# Fitting a minibinder to a helical DUF4404 protein

A largely helical protein that mixes greasy side chains with many charged and polar ones poses a two-part problem. A binder has to shield nonpolar surface from water without burying polar groups that have no partner. The target here is a DUF4404 family protein from Porticoccaceae, possibly just one domain of it, and the binder is an 86-residue minibinder.

Target sequence: MTSEDLKTQIQELRQQLEYASKTDSHVKDMFGSLMEDIVVLATQGPEEVDAEGVKDQLEQRATDFENRHPRIASLMRQLMDLLAKMGI

Starting binder: MSRFERFARFFKGGGDENKNPTEELIEEMPEEDLGLTLFFLRAVVLAARVYLNKFPNSPRARRVRAILKIAKALVRFVERILRRRA

Here is the predicted structure of the unmutated complex.
């Protein structure tokens, strides 16, 4: 899978989110930004990635998301905490 | 003991009907939230696959493979719940 293939699949998922979701544009924009952050993280070299800095940014995005979808934010935090405890 | 054995404990018995906190949280979600969660988890799966394709020997590759396995299991779990509710 090339990085162009990833970008295409991420864009397809973003379009499906926009089509299937009744969520307001702010929530769609936050999911879109989160997907773009994931793509950036996946395409950077292993020594270029500041994992704790990226984790803090993802946690902040989960916090911003929390008021409208608190269970999704809780899941995002549980996954981030689990990954941190595994040394990721 | 491997990190995957700790993951098996995270899901509490694999084929057991007992639920871990993450599965319980997902089962309580309204259908709109399940749809958004599914899109998020699929994005994690795709990002992990691309990372492993570009950097298969990275010091982080083992951890990314663990993320991939967890995310794929959660995708299947969410899909199962959505099918049950349909």
């Amino acid at each position: 899978m090339t990085s162009e293939d990833l970008k295409t699949q991420i864009q397809e998922l973003r379009q499906q989110l926009e089509y299937a979701s009744k969520t307001d544009s702010h929530v769609k924009d936050m999911f879109g930004s989160l997907m773009e952050d994931i793509v950036v993280l996946a395409t950077q070299g292993p020594e270029e990635v500041d994992a704790e800095g990226v984790k803090d940014q993802l946690e902040q995005r989960a916090t911003d998301f929390e008021n409208r979808h608190p269970r999704i934010a809780s899941l995002m935090r549980q996954l981030m905490d689990l990954l941190a405890k595994m040394g990721i | 003991m491997s990190r995957f054995e700790r993951f098996a404990r995270f899901f509490k018995g694999g084929g057991d009907e007992n639920k871990n906190p993450t599965e319980e949280l997902i089962e309580e979600m309204p259908e709109e939230d399940l749809g958004l969660t599914l899109f998020f988890l699929r994005a994690v799966v795709l990002a992990a696959r691309v990372y492993l394709n570009k950097f298969p020997n990275s010091p982080r590759a083992r951890r990314v493979r663990a993320i991939l396995k967890i995310a794929k299991a959660l995708v299947r779990f969410v899909e199962r719940i959505l099918r049950r509710r349909a």

All structures and effects on binding described here come from computation rather than experiment. Each step makes substitutions in the current lead, the best binder so far, and is compared with it. Residues belong to the binder unless marked as the target's. At the outset, the model cannot place the binder on the target with confidence.

## Step 1: phenylalanine 39 to tyrosine

Predicted binding is essentially unchanged. The substitution adds a hydroxyl to an aromatic ring in helix 3, but neither version docks reliably, so there are no contacts to compare. The starting design remains the current lead.

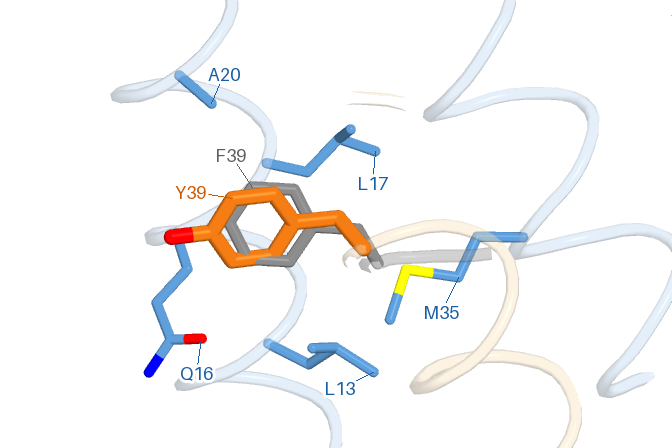
Phenylalanine 39 to tyrosine with target Leu13, Gln16 and Met35; close-ups show the old side chain in gray, the new in orange and target residues in blue. Here and below, any dashes link polar atoms that lie close in one sampled model; the text follows the consensus of the predictions, so the two can differ.

## Step 2: alanine 43 to tryptophan

Tryptophan scores about level with alanine and is not kept. A large indole in helix 3 offers much more nonpolar surface than a methyl group, yet the binding mode stays unresolved.

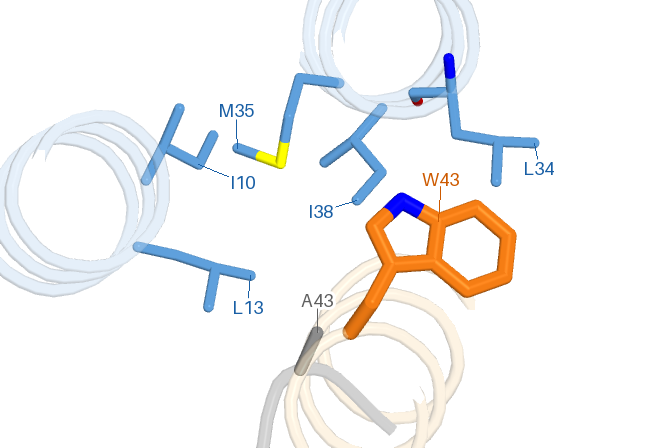
Alanine 43 to tryptophan with target Leu13, Leu34 and Ile38.

## Step 3: leucine 25 to lysine, phenylalanine 55 to methionine, arginine 60 to glutamate

This combination scores below the current lead. It puts a charge in helix 2, removes a ring from a loop and reverses a charge in helix 4. With the placement still uncertain, contacts cannot explain the decline.

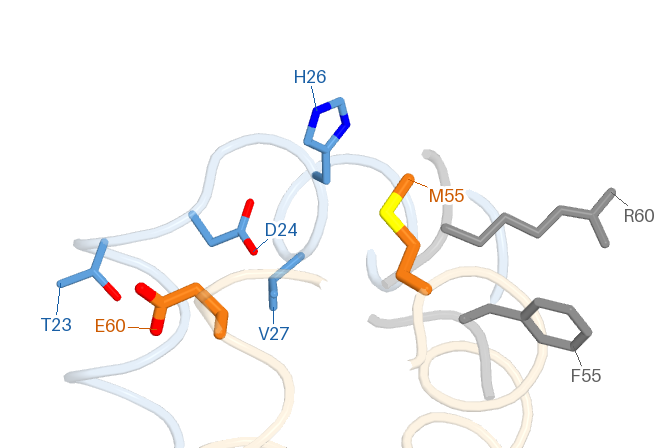
Phenylalanine 55 to methionine and arginine 60 to glutamate, with the old binder overlaid on the new pose, near target Thr23, Asp24 and His26.

## Step 4: leucine 46 to methionine

The model finds little difference in binding. A branched hydrophobic side chain in helix 3 becomes a more flexible one, no dependable pose emerges, and leucine stays.

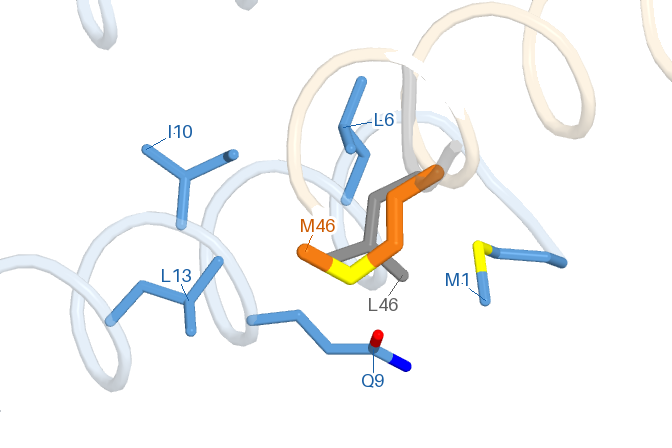
Leucine 46 to methionine with target Leu6, Gln9 and Ile10.

## Step 5: glutamate 32 to aspartate, valine 50 to alanine, phenylalanine 55 to tyrosine, leucine 74 to glycine

The variant underperforms in silico and is dropped. Three helical side chains shrink and a loop residue gains a hydroxyl. Glycine could destabilize helix 4, but the substitutions are not separated and docking remains uncertain.

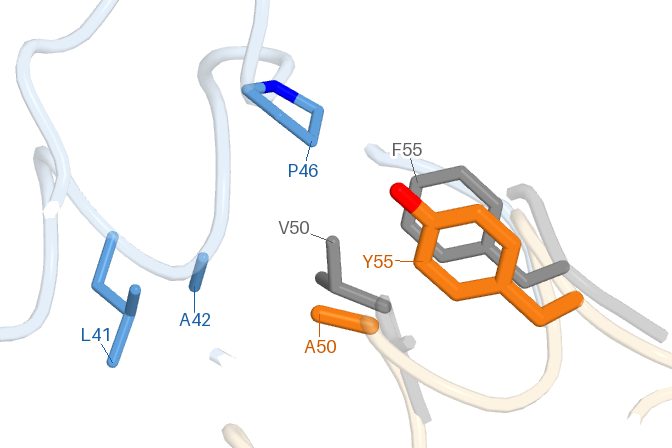
Phenylalanine 55 to tyrosine and valine 50 to alanine, with the old binder overlaid on the new pose, near target Leu41, Ala42 and Pro46.

## Step 6: threonine 22 to aspartate

Aspartate is predicted to impair binding, so threonine stays. A neutral hydroxyl in helix 2 gives way to a carboxylate, which is costlier to take out of water. No reliable pose is available to test that explanation.

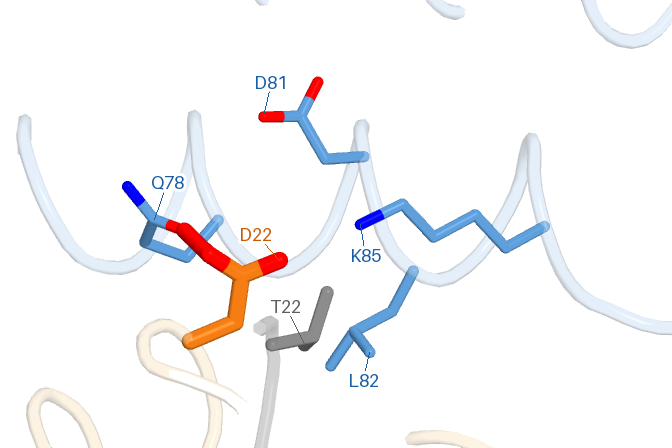
Threonine 22 to aspartate, with the old binder overlaid on the new pose, near target Gln78, Asp81 and Lys85.

## Step 7: leucine 41 to alanine

By the model, this variant is less likely to bind. Trimming the side chain may weaken packing around helix 3, though neither design yields trustworthy contacts. The starting design is still the current lead.

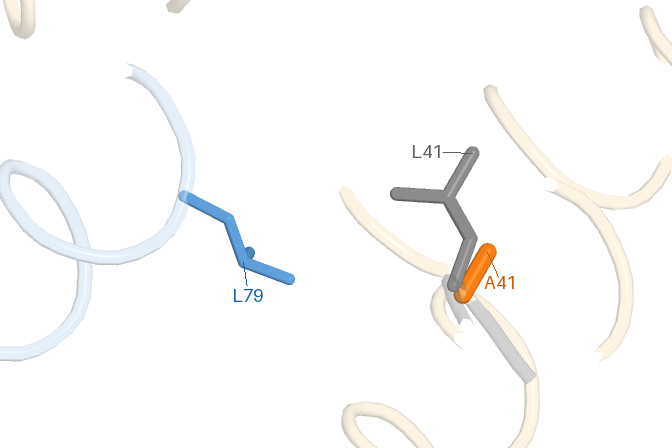
Leucine 41 to alanine with target Leu79.

## Step 8: leucine 36 to isoleucine

Isoleucine scores far above leucine, and this variant becomes the current lead. The binder now docks with confidence, with Ile36 in helix 3 nestled against target Ala20, Val27, Phe65, His69 and Ile72.

The two side chains are isomers, but isoleucine branches closer to the backbone. That suggests this mostly nonpolar patch is selective about shape, although there is no reliable leucine pose for comparison.

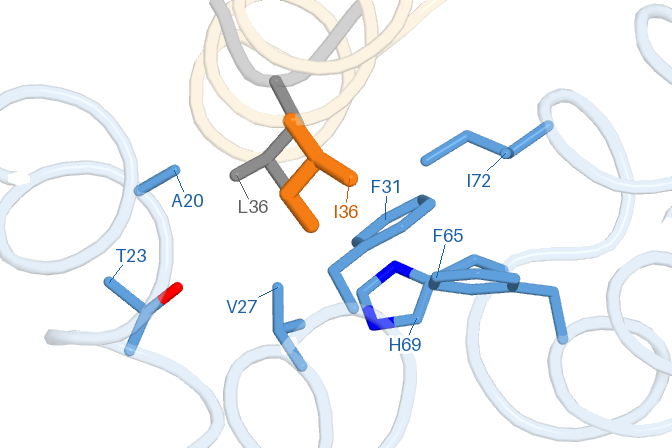
Leucine 36 to isoleucine with target Ala20, Val27, Phe65, His69 and Ile72.

## Step 9: threonine 37 to lysine, leucine 38 to asparagine, arginine 49 to lysine

Predicted binding is sharply reduced, and the set is discarded. The model can no longer place the binder. In the current lead, Thr37 rests on target Leu75, Arg49 meets target Met1 and hydrogen-bonds to target Gln9, and Leu38 has no consistent target partner. A charge beside a leucine, a shorter reach at position 49 or disturbed packing within helix 3 could each contribute.

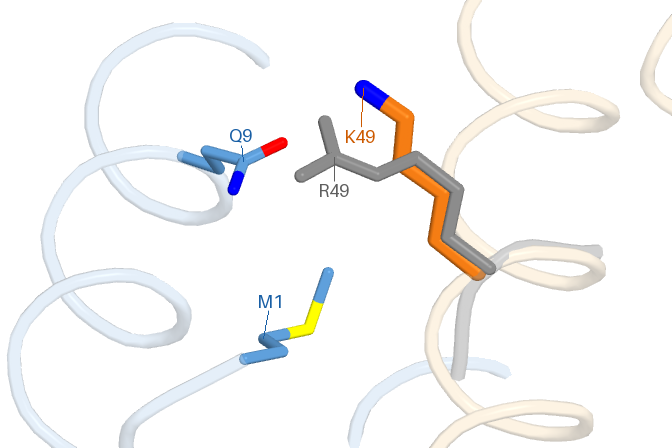
Arginine 49 to lysine, overlaid on the earlier pose, with target Met1 and Gln9.

## Step 10: glutamate 28 to alanine, valine 50 to isoleucine, arginine 63 to lysine, valine 64 to isoleucine

Together these outperform the current lead in silico, and all four are carried forward. Where Glu28 only grazed target Arg71, Ala28 in helix 2 lies against it and forms a hydrogen bond through its own backbone. Ile50 in helix 3 keeps valine's contacts with target Leu41 and Ala42 and also reaches target Leu6.

In helix 4, Lys63 preserves arginine's hydrogen bond to the target Gly87 backbone and its contact with target Ile88. Position 64 has no steady target partner either way. Closer packing at 28 and 50 is a plausible cause, but neither is tested alone.

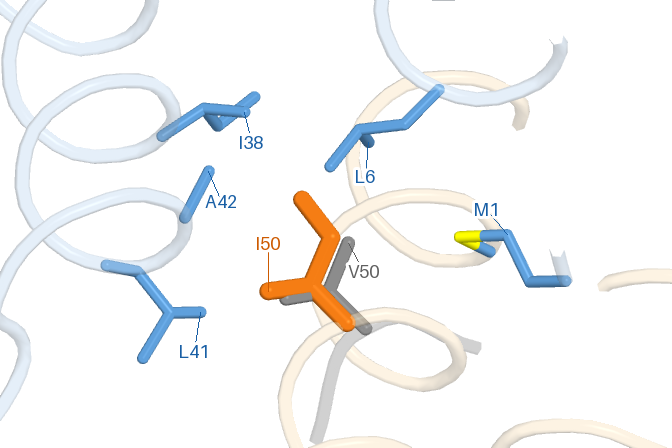
Valine 50 to isoleucine with target Leu6, Leu41 and Ala42.

## Step 11: leucine 25 to phenylalanine, phenylalanine 40 to histidine, arginine 42 to tyrosine, arginine 49 to aspartate

This group scores far below the current lead. Its placement becomes uncertain after changes at four interface positions. Leu25 had lain against target Arg71, Ser74 and Leu75, and Phe40 against target Phe31 and Met76. Arg42 and Arg49 had hydrogen-bonded to target Gln16 and Gln9, respectively. A polar histidine in a greasy patch and the loss of two long hydrogen-bond donors are both possible causes.

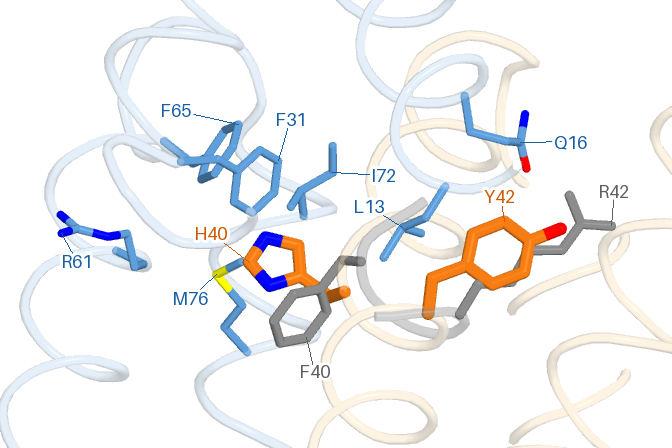
Phenylalanine 40 to histidine and arginine 42 to tyrosine, overlaid on the earlier pose, with target Gln16, Phe31 and Met76.

## Step 12: arginine 3 to leucine, phenylalanine 7 to alanine, asparagine 53 to serine, phenylalanine 55 to asparagine

The model rates this variant less likely to bind, and it is set aside. In helix 1, Leu3 trades a hydrogen bond to the target Lys85 backbone for contact with target Met86. Phe7 had covered target Leu82 and Met86, whereas Ala7 only brushes the former, which Phe10 now contacts. Position 53 still skims target Met1, and position 55 still meets target Pro46.

Elsewhere, Glu32 and Ile36 lose contact with target His69, and Lys54 loses its hydrogen bond to the target Leu41 backbone. The new packing apparently does not offset these scattered losses.

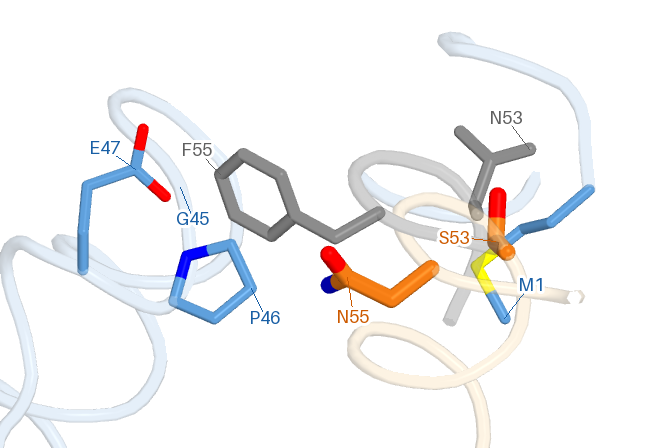
Phenylalanine 55 to asparagine and asparagine 53 to serine with target Met1, Pro46 and Glu47.

## Step 13: isoleucine 70 to glutamine

Glutamine is predicted to impair binding severely, so isoleucine stays. The variant has no dependable pose, although Ile70 in helix 4 makes no steady target contact in the current lead. Contacts therefore do not explain the result; a polar amide may upset the packing that holds the binder's helices together.

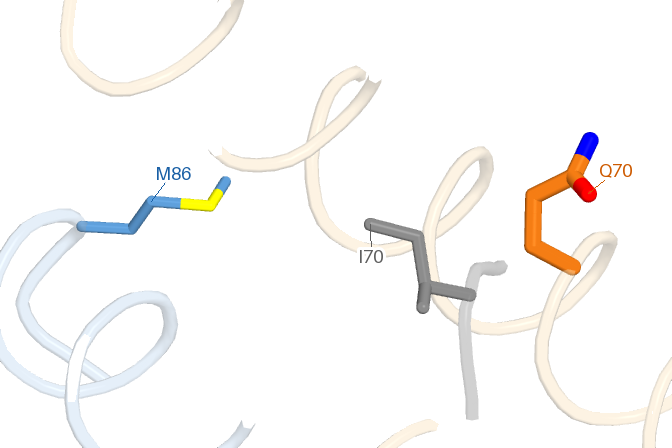
Isoleucine 70 to glutamine with target Met86.

## Step 14: alanine 47 to leucine

Leucine underperforms alanine in silico and is not adopted. Ala47 in helix 3 makes only glancing contact with target Leu41, while Leu47 presses on target Ile38. However, Thr37 loses its contact with target Leu75, and Lys63 its hydrogen bond to the target Gly87 backbone. The added bulk may shift the binder, costing more than it gains locally.

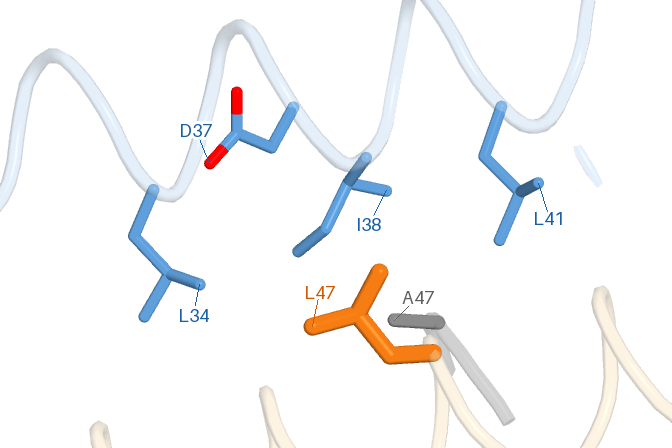
Alanine 47 to leucine with target Leu34, Ile38 and Leu41.

## Step 15: proline 30 to arginine, glutamate 32 to tryptophan, arginine 42 to threonine

These substitutions score far below the current lead and are dropped. Docking is again unresolved. Glu32 had hydrogen-bonded to target Thr23 and rested against target His69, despite the like charge of target Asp24 nearby. Tryptophan may be too bulky there, and threonine is probably too short to replace Arg42's bond to target Gln16. Replacing Pro30, which lightly touched target Arg71, also loosens a loop and may bring two positive charges together.

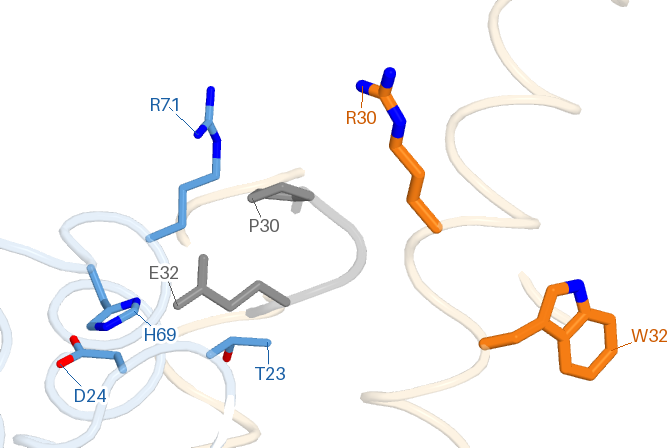
Glutamate 32 to tryptophan and proline 30 to arginine, overlaid on the earlier pose, with target Thr23, Asp24, His69 and Arg71.

## Step 16: arginine 3 to leucine, glutamate 32 to methionine, alanine 43 to proline

Predicted binding falls steeply, leaving the current lead in place. The model finds no secure pose. The side chains that hydrogen-bonded to target Thr23 and the target Lys85 backbone are gone, and proline replaces an alanine seated against target Leu13 and Leu34. Proline cannot donate a backbone hydrogen bond and may kink helix 3, though its effect is not isolated.

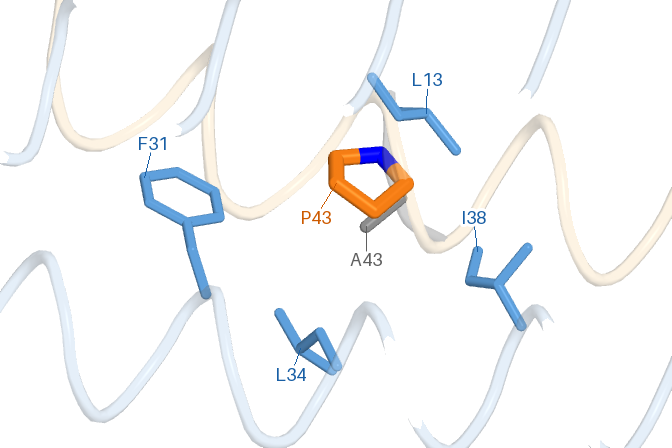
Alanine 43 to proline with target Leu13, Phe31 and Leu34.

## Step 17: lysine 54 to asparagine

Asparagine scores below lysine and is not kept. At the end of helix 3, the hydrogen bond moves from the backbone of target Leu41 to that of target Ala42. Meanwhile Glu32 loses target His69, Thr37 loses target Leu75, and Arg49 no longer bonds to target Gln9. Lysine's longer reach may let the whole helix sit more favorably.

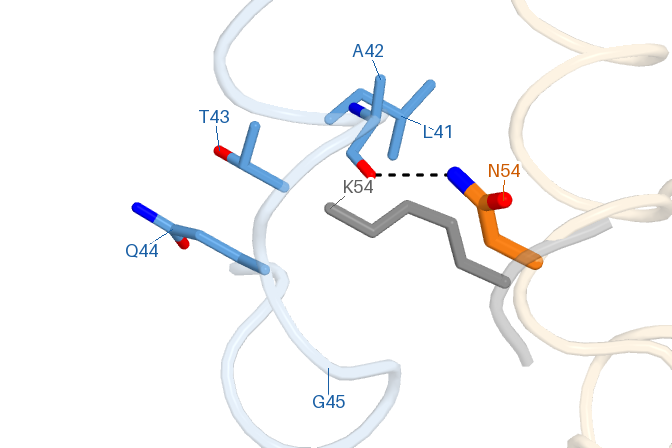
Lysine 54 to asparagine with target Leu41, Ala42 and Gln44.

## Step 18: leucine 25 to methionine

By the model, methionine makes binding much less likely, so leucine stays. Both side chains contact target Arg71, Ser74 and Leu75. The losses are nearby: Ala28's backbone bond to target Arg71, Met29's contact with target Leu75, and Glu32's with target His69. Leucine's branched shape may seat helix 2 better, though these contacts only partly explain so large a drop.

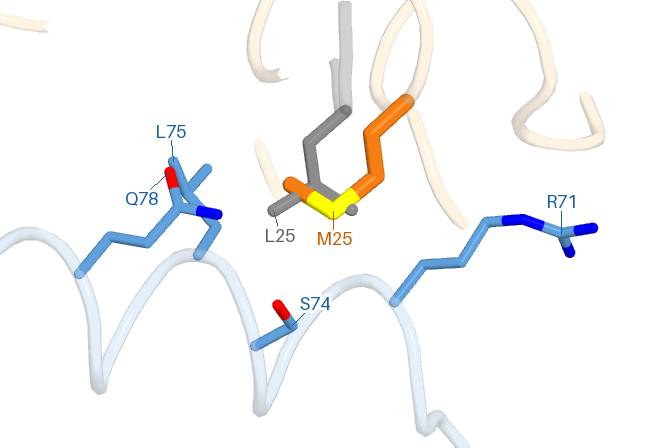
Leucine 25 to methionine with target Arg71, Ser74 and Leu75.

## Step 19: glycine 35 to asparagine, tyrosine 51 to tryptophan, isoleucine 67 to phenylalanine

The three are predicted to improve binding, and the variant becomes the current lead. In helix 3, Asn35 lies against target Tyr19 and Ala20, where glycine only grazed the alanine. Trp51 contacts target Glu48 in place of target Val49, and Phe55 also gains target Glu48. In helix 4, Phe67 keeps target Leu83 and Met86 while exchanging target Ile88 for Leu82.

Ala28's bond to target Arg71, Thr37's contact with target Leu75 and Lys63's bond to target Gly87 are lost. Fuller packing plausibly outweighs them, but no single substitution can be credited.

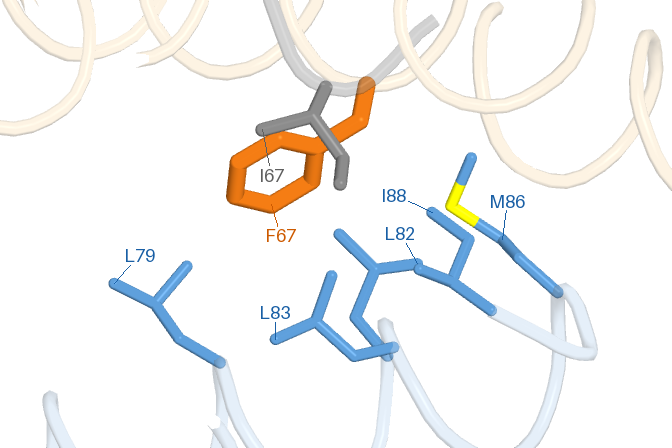
Isoleucine 67 to phenylalanine with target Leu82, Leu83 and Met86.

## The resulting design

The best design overall combines the substitutions from steps 8, 10 and 19. It scores far above the start and has a confidently predicted interface.

Final binder: MSRFERFARFFKGGGDENKNPTEELIEAMPEEDLNITLFFLRAVVLAARIWLNKFPNSPRARKIRAFLKIAKALVRFVERILRRRA

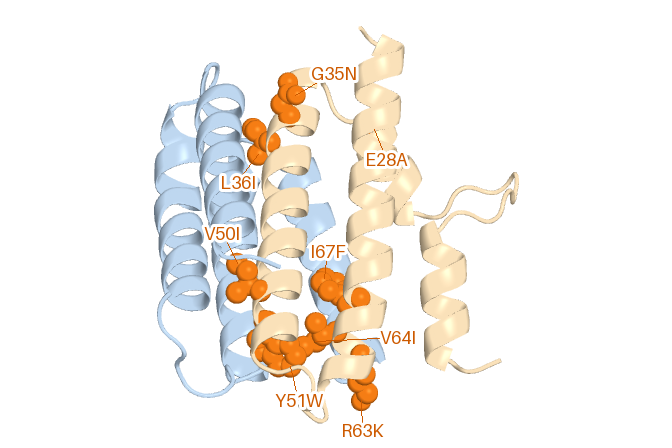
The final complex, with the target in pale blue, the binder in pale orange and side chains that differ from the start as orange spheres.

## What this target wants from a binder

The predictions favor a well-fitted hydrophobic face on helix 3. The clearest preference is for isoleucine at 36, against target Val27, Phe31, Phe65 and Ile72. Phe39 and Phe40 also meet target Phe31, while Ala43, Leu46 and Ile50 extend the face across target Leu13, Ile38 and Leu41. On the flanks, the model favors leucine at 25 against target Leu75, and the best design places Phe4, Phe67 and Ile70 on the patch formed by target Leu82, Leu83 and Met86.

Long polar side chains line the edges. Glu32, Arg42 and Arg49 hydrogen-bond to target Thr23, Gln16 and Gln9, respectively, though their replacements are tested only in groups. Asp33 bonds to target His69, Lys54 reaches the target backbone, and Arg60 forms a salt bridge with target Glu48.

The predictions argue against leucine at 36 or 47, methionine at 25, asparagine at 54 and glutamine at 70. Aspartate at 22 and alanine at 41 also score lower, though only before a reliable pose exists, and proline within helix 3 remains suspect. Even a substitution that keeps its own contacts can lower predicted binding, so each is best judged across the whole interface.